The target is RNA polymerase sigma-70 factor, possibly just one domain of it.

Target sequence: MHRIPVLDEKLLLKQTAEGDERAFEQLFRAYHQELGAYVLRVTKSVALAEEVVQEVFIKIWTKRTQLQEVNNFRSYLFIASRNHTYNVLRQQAREAMKQQTWASDTAQGSDHAAGEDMERYYTLIEEAVKKLPPQQQKVWLLSRREGLKHEEIASRLLLSRETVKRHISLAIGAITRYVQAHAGKMIPVFVILFEDLKK

Starting binder: RRRFRLYLRQMILLREFFRRYERGDITREEFIREIEELYGRLPRRSEREELRRAFKKSPESLYRFIKRYLFRRFLRRR

Computed backbone of the complex, before any changes:
Amino acid sequence: MHRIPVLDEKLLLKQTAEGDERAFEQLFRAYHQELGAYVLRVTKSVALAEEVVQEVFIKIWTKRTQLQEVNNFRSYLFIASRNHTYNVLRQQAREAMKQQTWASDTAQGSDHAAGEDMERYYTLIEEAVKKLPPQQQKVWLLSRREGLKHEEIASRLLLSRETVKRHISLAIGAITRYVQAHAGKMIPVFVILFEDLKK
Amino acid sequence: RRRFRLYLRQMILLREFFRRYERGDITREEFIREIEELYGRLPRRSEREELRRAFKKSPESLYRFIKRYLFRRFLRRR
């Protein structure tokens, strides 16, 4: 069994719709970091980006039989993430208004802590990209900056589509590991908070 | 492989407990108890205060806090 399987998106969608958790994991691994980075860039909030990624993928799994009708999973995924992001932002605005009550029409100026955390995580992602092996870096930037599909990246770089998919998967893993390691002071504390010793 | 399955099942259960709370099928205290049973021993005192602050703010804040915790735990490679 390959560690980095060939990503056949239509097959994975069909298998996921049928309840195949391994197929779903492959879809998750292929997209979760890119989705998180997108939400982080839009909202400038790491906490919100993590929430959106989790909720969107859990919703997809819950309604997995609908995946048989999906022609473009990436588009489906990013539309769902945008819709959920708006819902969360709207809910946060409602909660802020209830707590501030009378005086506050300045809610826009009161998200200092969220803005600072977000900028640090965004900086860490950029640092991680700079440390990627050259081929992975090129593939990542073409995907992210120019929005090229895997086939277009493959054509541009004279690589197979499967090689491009592998490079993106490796880049996602490396970026994730780098960010977790360098922002880990907060993350290890949270993990210790919820260590499950009995299950 | 097993880590993803475990993470997925934990998230589904957490979501179900929270929805039961939202519908009024379980109380706030029952929701908290189910979360504690799902995760085992509570962390150190200072870390419990962060958890307690999320709990005092709202069940929605606690739910979001625990989702982030599970996600970060799943992503950790050590």

All structures and binding outcomes here are computed predictions, not measurements.

The first variant carries p.Phe71Trp in binder helix 4, where phenylalanine packs against target Phe28, Glu50 and Gln54. It is predicted to bind more tightly and becomes the running best. The pose shifts, and tryptophan keeps those partners while adding target Val53, probably because its larger ring covers more nonpolar surface.

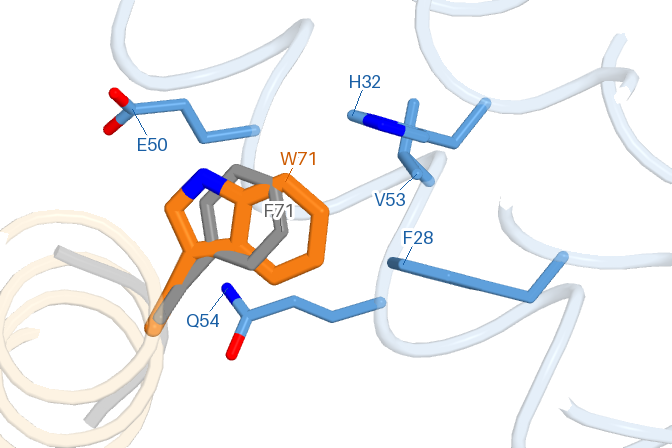
p.Phe71Trp near target Phe28, Glu50, Val53 and Gln54, with the old binder laid onto the new pose (old side chain gray, new orange, target blue). These views use one predicted model apiece and draw its polar contacts as dashes; some don't hold up in repeat predictions, and the text doesn't count them.

Next, p.Tyr7Ser, p.Glu60Lys and p.Arg64Leu come together. Binder Tyr7 hydrogen-bonds to target Gln54, Glu60 lies near the like-charged target Glu95, and Arg64 rests on target Glu51. The variant is far inferior by the score. No reliable pose emerges; losing the Tyr7 and Arg64 contacts may outweigh any relief of repulsion.

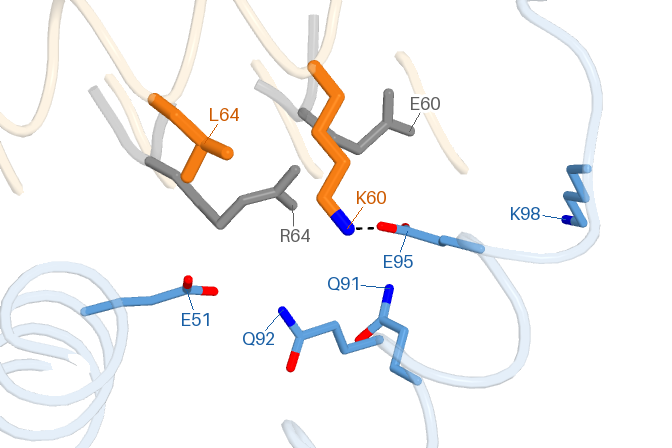
p.Glu60Lys and p.Arg64Leu with target Glu51, Glu95 and Lys98.

The change p.Lys57Gln replaces a helix 3 lysine that has no lasting target contact. Predicted binding is essentially unchanged, and the running best stands. In a shifted pose, glutamine meets target Gln99 and the binder reaches target Val189 and Phe190, but a salt bridge to target Glu21 disappears, perhaps cancelling the gains.

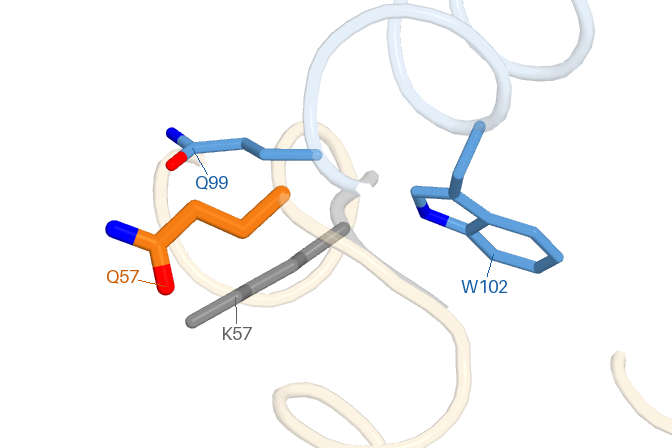
p.Lys57Gln with target Gln99 and Trp102.

Another variant combines p.Tyr7Trp, p.Arg15Tyr and p.Lys57Arg. In helix 1, Tyr7 hydrogen-bonds to target Gln54, while Arg15 pairs with target Glu55 and touches Ile58 but sits near the positive Lys59; binder Lys57 is unengaged. The modelled interface improves, and all three changes are kept. Trp7 packs against target Phe28, Gln54 and Ile58, and Tyr15 against target Glu55, Ile58, Lys59 and Thr62; Arg57 stays free. Broader packing and less repulsion plausibly help, though no change is isolated.

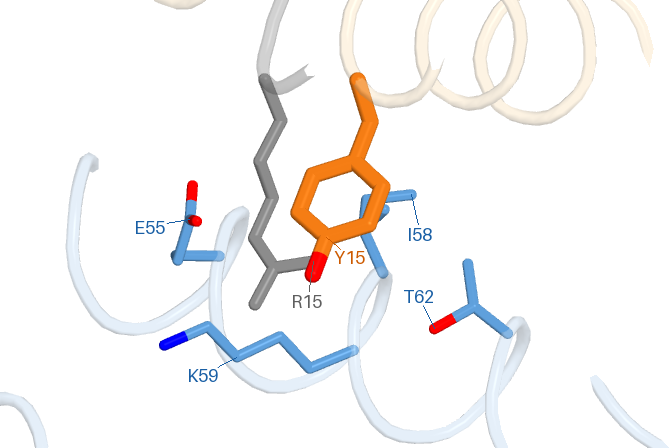
p.Arg15Tyr with target Glu55, Ile58, Lys59 and Thr62.

The changes p.Leu8Asn, p.Arg19Leu and p.Lys67Tyr follow. Binder Leu8 nestles against target Glu21, Phe24 and Trp61, and Arg19 has no steady partner. Lys67 forms salt bridges with target Glu51 and Glu55 and a backbone hydrogen bond with Gln54. Predicted binding is much weaker, and the set is discarded. The model finds no convincing pose. Polar asparagine against an aromatic patch is one suspect, and bulky tyrosine at 67 another.

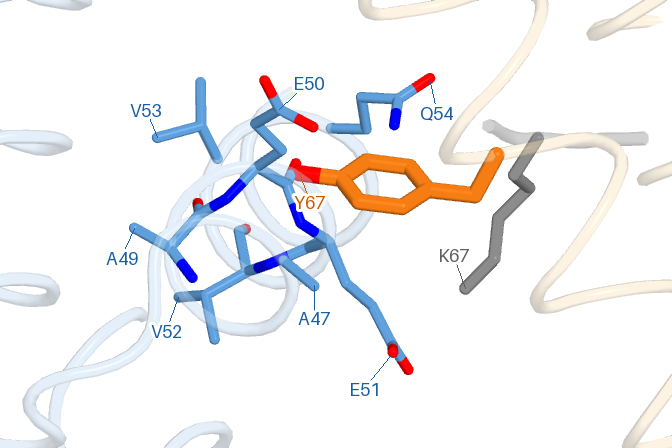
p.Lys67Tyr, laid onto the earlier design's pose, near target Glu50, Glu51 and Gln54.

With p.Arg1Ser and p.Ile12Leu, the variant alters a terminal arginine that grazes target Glu25 and Arg29, and a helix 1 isoleucine resting on target Trp61. The pair is predicted to strengthen binding and joins the running best. Ser1 hydrogen-bonds to both target neighbours, while Leu12 spans target Ile58 and Trp61. Either the polar contacts or the better-fitting hydrocarbon could be responsible.

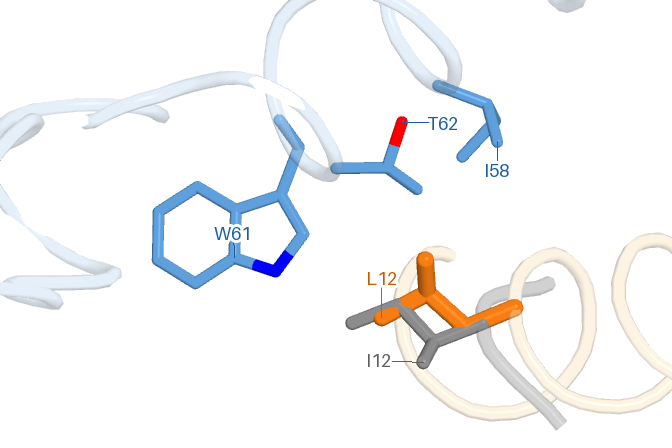
p.Ile12Leu with target Ile58, Trp61 and Thr62.

In helix 4, p.Arg72Ser removes an arginine that forms a salt bridge with target Glu50. The variant is about level by the score and is not adopted. Serine finds no stable partner, so the bridge seems dispensable, as solvent-exposed ion pairs often are.

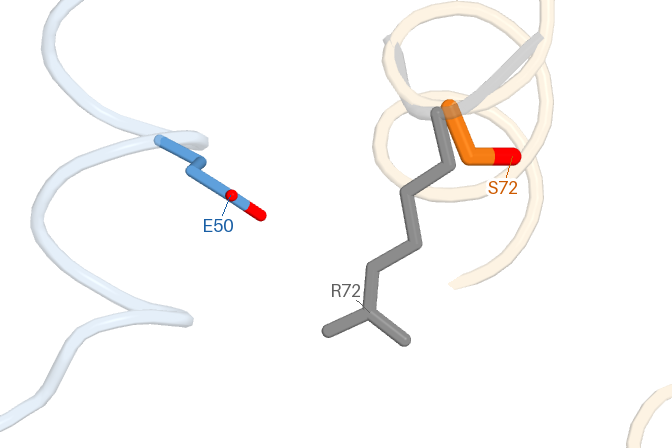
p.Arg72Ser with target Glu50.

The change p.Trp71Ser replaces the ring lying against target Phe28, Glu50, Val53 and Gln54. The modelled interface deteriorates, so tryptophan stays. Serine only brushes target Glu50 and Gln54, and binder Trp7 and Met11 each lose packing, although Trp7 gains target Ile58. A small side chain apparently leaves this site underfilled.

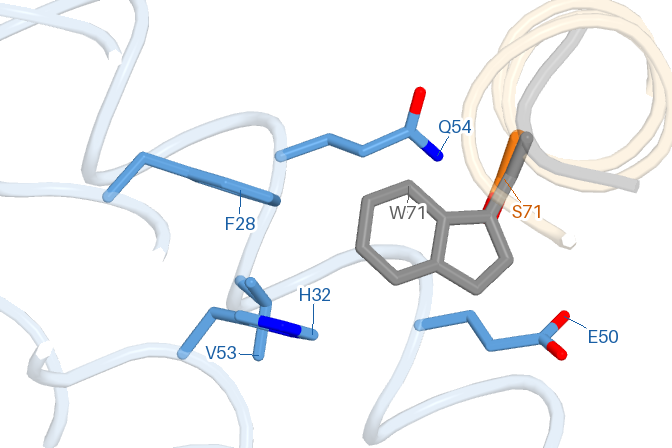
p.Trp71Ser with target Phe28, Glu50, Val53 and Gln54.

Then p.Lys67Leu replaces the lysine now paired with target Glu55. This change is predicted to improve binding and is carried forward. Leucine keeps the backbone hydrogen bond to target Gln54 and packs against Glu51, Gln54 and Glu55, while binder Trp71 gains a hydrogen bond to target Glu50. Even acidic side chains have nonpolar stems, and covering them may be worth more here than pairing charges.

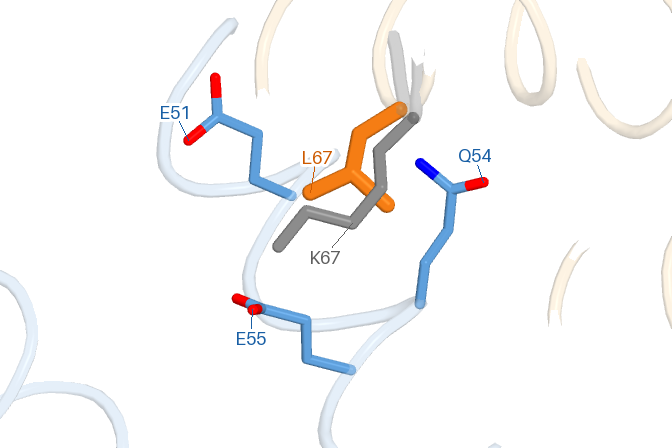
p.Lys67Leu with target Glu51, Gln54 and Glu55.

A further variant joins p.Trp7Tyr, p.Arg64Ile and p.Arg76Ile. Binder Trp7 both packs against and hydrogen-bonds to target Gln54, Arg64 touches target Glu51, and Arg76, in the tail, is free. The combination is predicted to impair binding greatly and is dropped. Tyr7 keeps only the hydrogen bond, Ile64 still touches target Glu51, and Ile76 stays free. Binder Met11, Leu12 and Leu67 each lose a contact, suggesting looser central packing despite gains elsewhere.

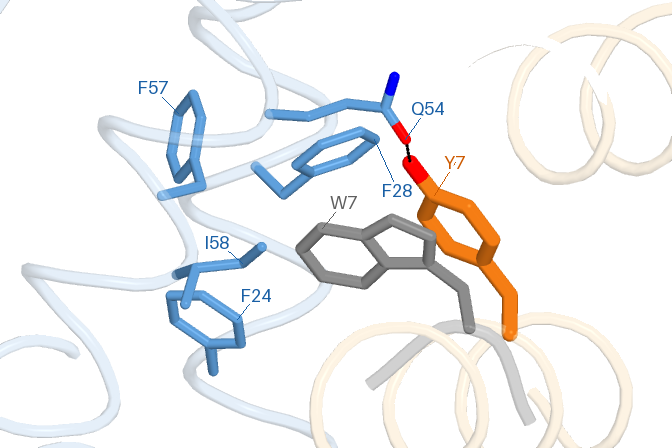
p.Trp7Tyr with target Phe28, Gln54 and Ile58.

The change p.Glu60Phe affects a helix 4 glutamate now without a steady partner. Predicted binding holds about even, and glutamate is retained. Phenylalanine lies against target Gln91, Gln92 and Glu95, but this polar surface seems to offer a ring little reward.

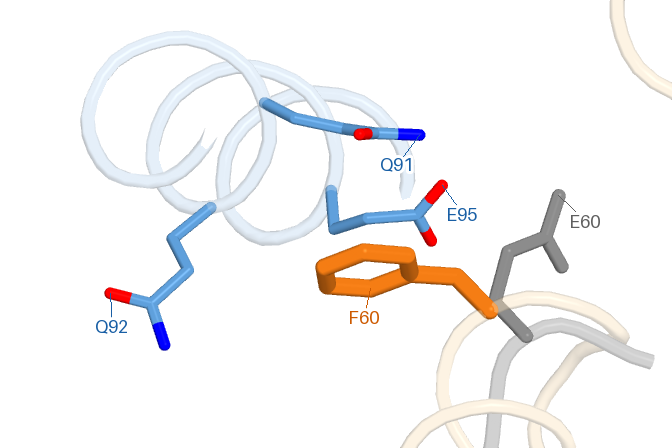
p.Glu60Phe with target Gln91, Gln92 and Glu95.

Next come p.Phe4Tyr, p.Arg68Ser and p.Arg76Glu. Binder Phe4 sits against target Phe24, Glu25 and Phe28, Arg68 forms a salt bridge with target Glu51, and Arg76 is unengaged. The variant is predicted to bind far more weakly and is set aside. Its placement is too uncertain to read contacts. Burying a hydroxyl could be costly, as could shedding positive charge near an acidic surface.

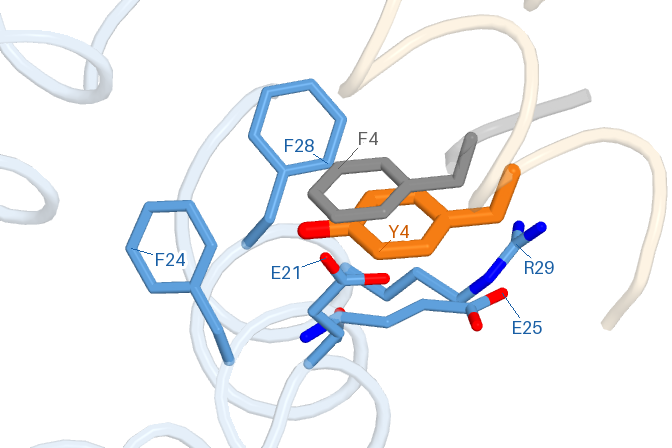
p.Phe4Tyr with target Phe24, Glu25 and Phe28.

Another variant carries p.Leu12Lys, p.Arg64Phe and p.Leu67Gln. Binder Leu12 covers target Ile58 and Trp61, Arg64 touches target Glu51, and Leu67 lies across target Glu51, Gln54 and Glu55. The modelled interface deteriorates sharply, leaving the running best in place. Lys12 retains only target Trp61, Phe64 stays on target Glu51, and Gln67 packs only against target Gln54 while hydrogen-bonding to Glu55. Trading leucines for polar residues probably hurts, though position 64 may contribute.

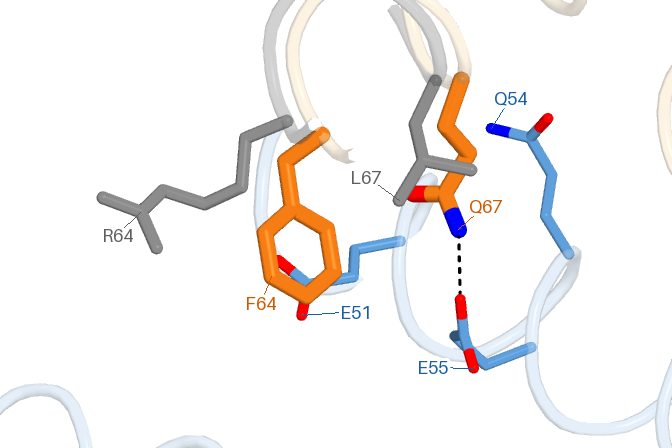
p.Leu67Gln and p.Arg64Phe with target Glu51, Gln54 and Glu55.

The changes p.Arg28Ala, p.Phe55Gly and p.Lys56Arg fall in binder helices 2 and 3, at positions with no lasting target contact. The variant is superior by the score and becomes the running best. The new residues are equally unengaged, so contacts do not explain the gain.

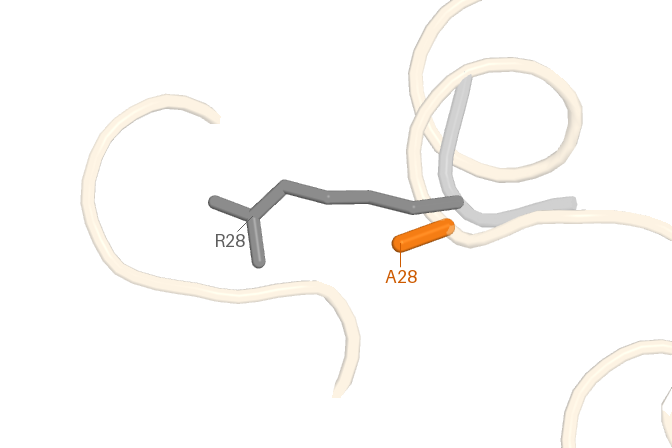
p.Arg28Ala, with the old binder laid onto the new pose and no target residue close enough to draw.

The change p.Trp71Tyr replaces a ring that hydrogen-bonds to target Glu50 and packs against Glu50, Val53 and Gln54. It is predicted to weaken binding and is not kept. The pose shifts, and tyrosine reaches target Phe28 and hydrogen-bonds to His32, but loses Val53 and the bond to Glu50. Of the residues tried here, only tryptophan reaches target Val53, which may explain its advantage.

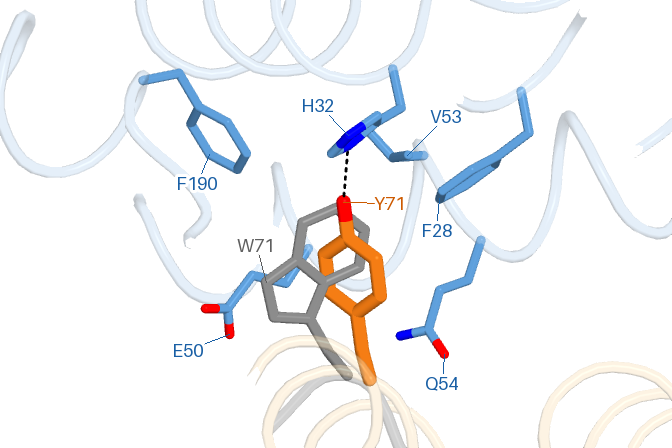
p.Trp71Tyr with target Phe28, His32, Glu50 and Val53, the old binder laid onto the new pose.

The best design overall carries p.Arg1Ser, p.Tyr7Trp, p.Ile12Leu, p.Arg15Tyr, p.Arg28Ala, p.Phe55Gly, p.Lys56Arg, p.Lys57Arg, p.Lys67Leu and p.Phe71Trp. It is far superior to the start by the score, and its interface is modelled with confidence.

Final binder: SRRFRLWLRQMLLLYEFFRRYERGDITAEEFIREIEELYGRLPRRSEREELRRAGRRSPESLYRFILRYLWRRFLRRR

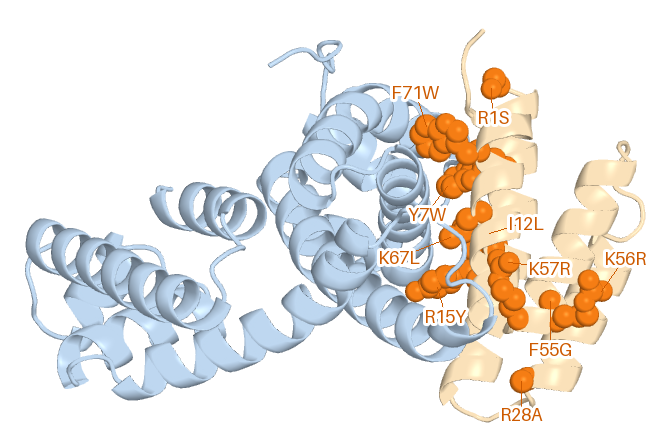
The final complex, target pale blue and binder pale orange, with side chains that differ from the start as orange spheres.

Against this target, the predictions favor close nonpolar packing from binder helices 1 and 4. The clearest preferences, each tested alone, are tryptophan at 71, against target Glu50, Val53 and Gln54, and leucine at 67, across target Glu51, Gln54 and Glu55. Grouped changes support aromatic or hydrophobic side chains along helix 1: binder Phe4 and Leu8 around target Phe24, Trp7 on target Gln54, and Leu12 and Tyr15 around target Ile58.

At the margins, the favored design has Ser1 hydrogen-bonding to target Glu25, with Arg64 and Arg68 forming salt bridges to target Glu95 and Glu51, respectively. Substitutions tried alone at binder positions 57, 60 and 72 make little difference. The predictions argue against a smaller residue at 71. Less certainly, because the changes came in groups, they also discourage polar replacements at 4, 8, 12 and 67, shrinking residue 7, and giving up the arginines at 64 and 68.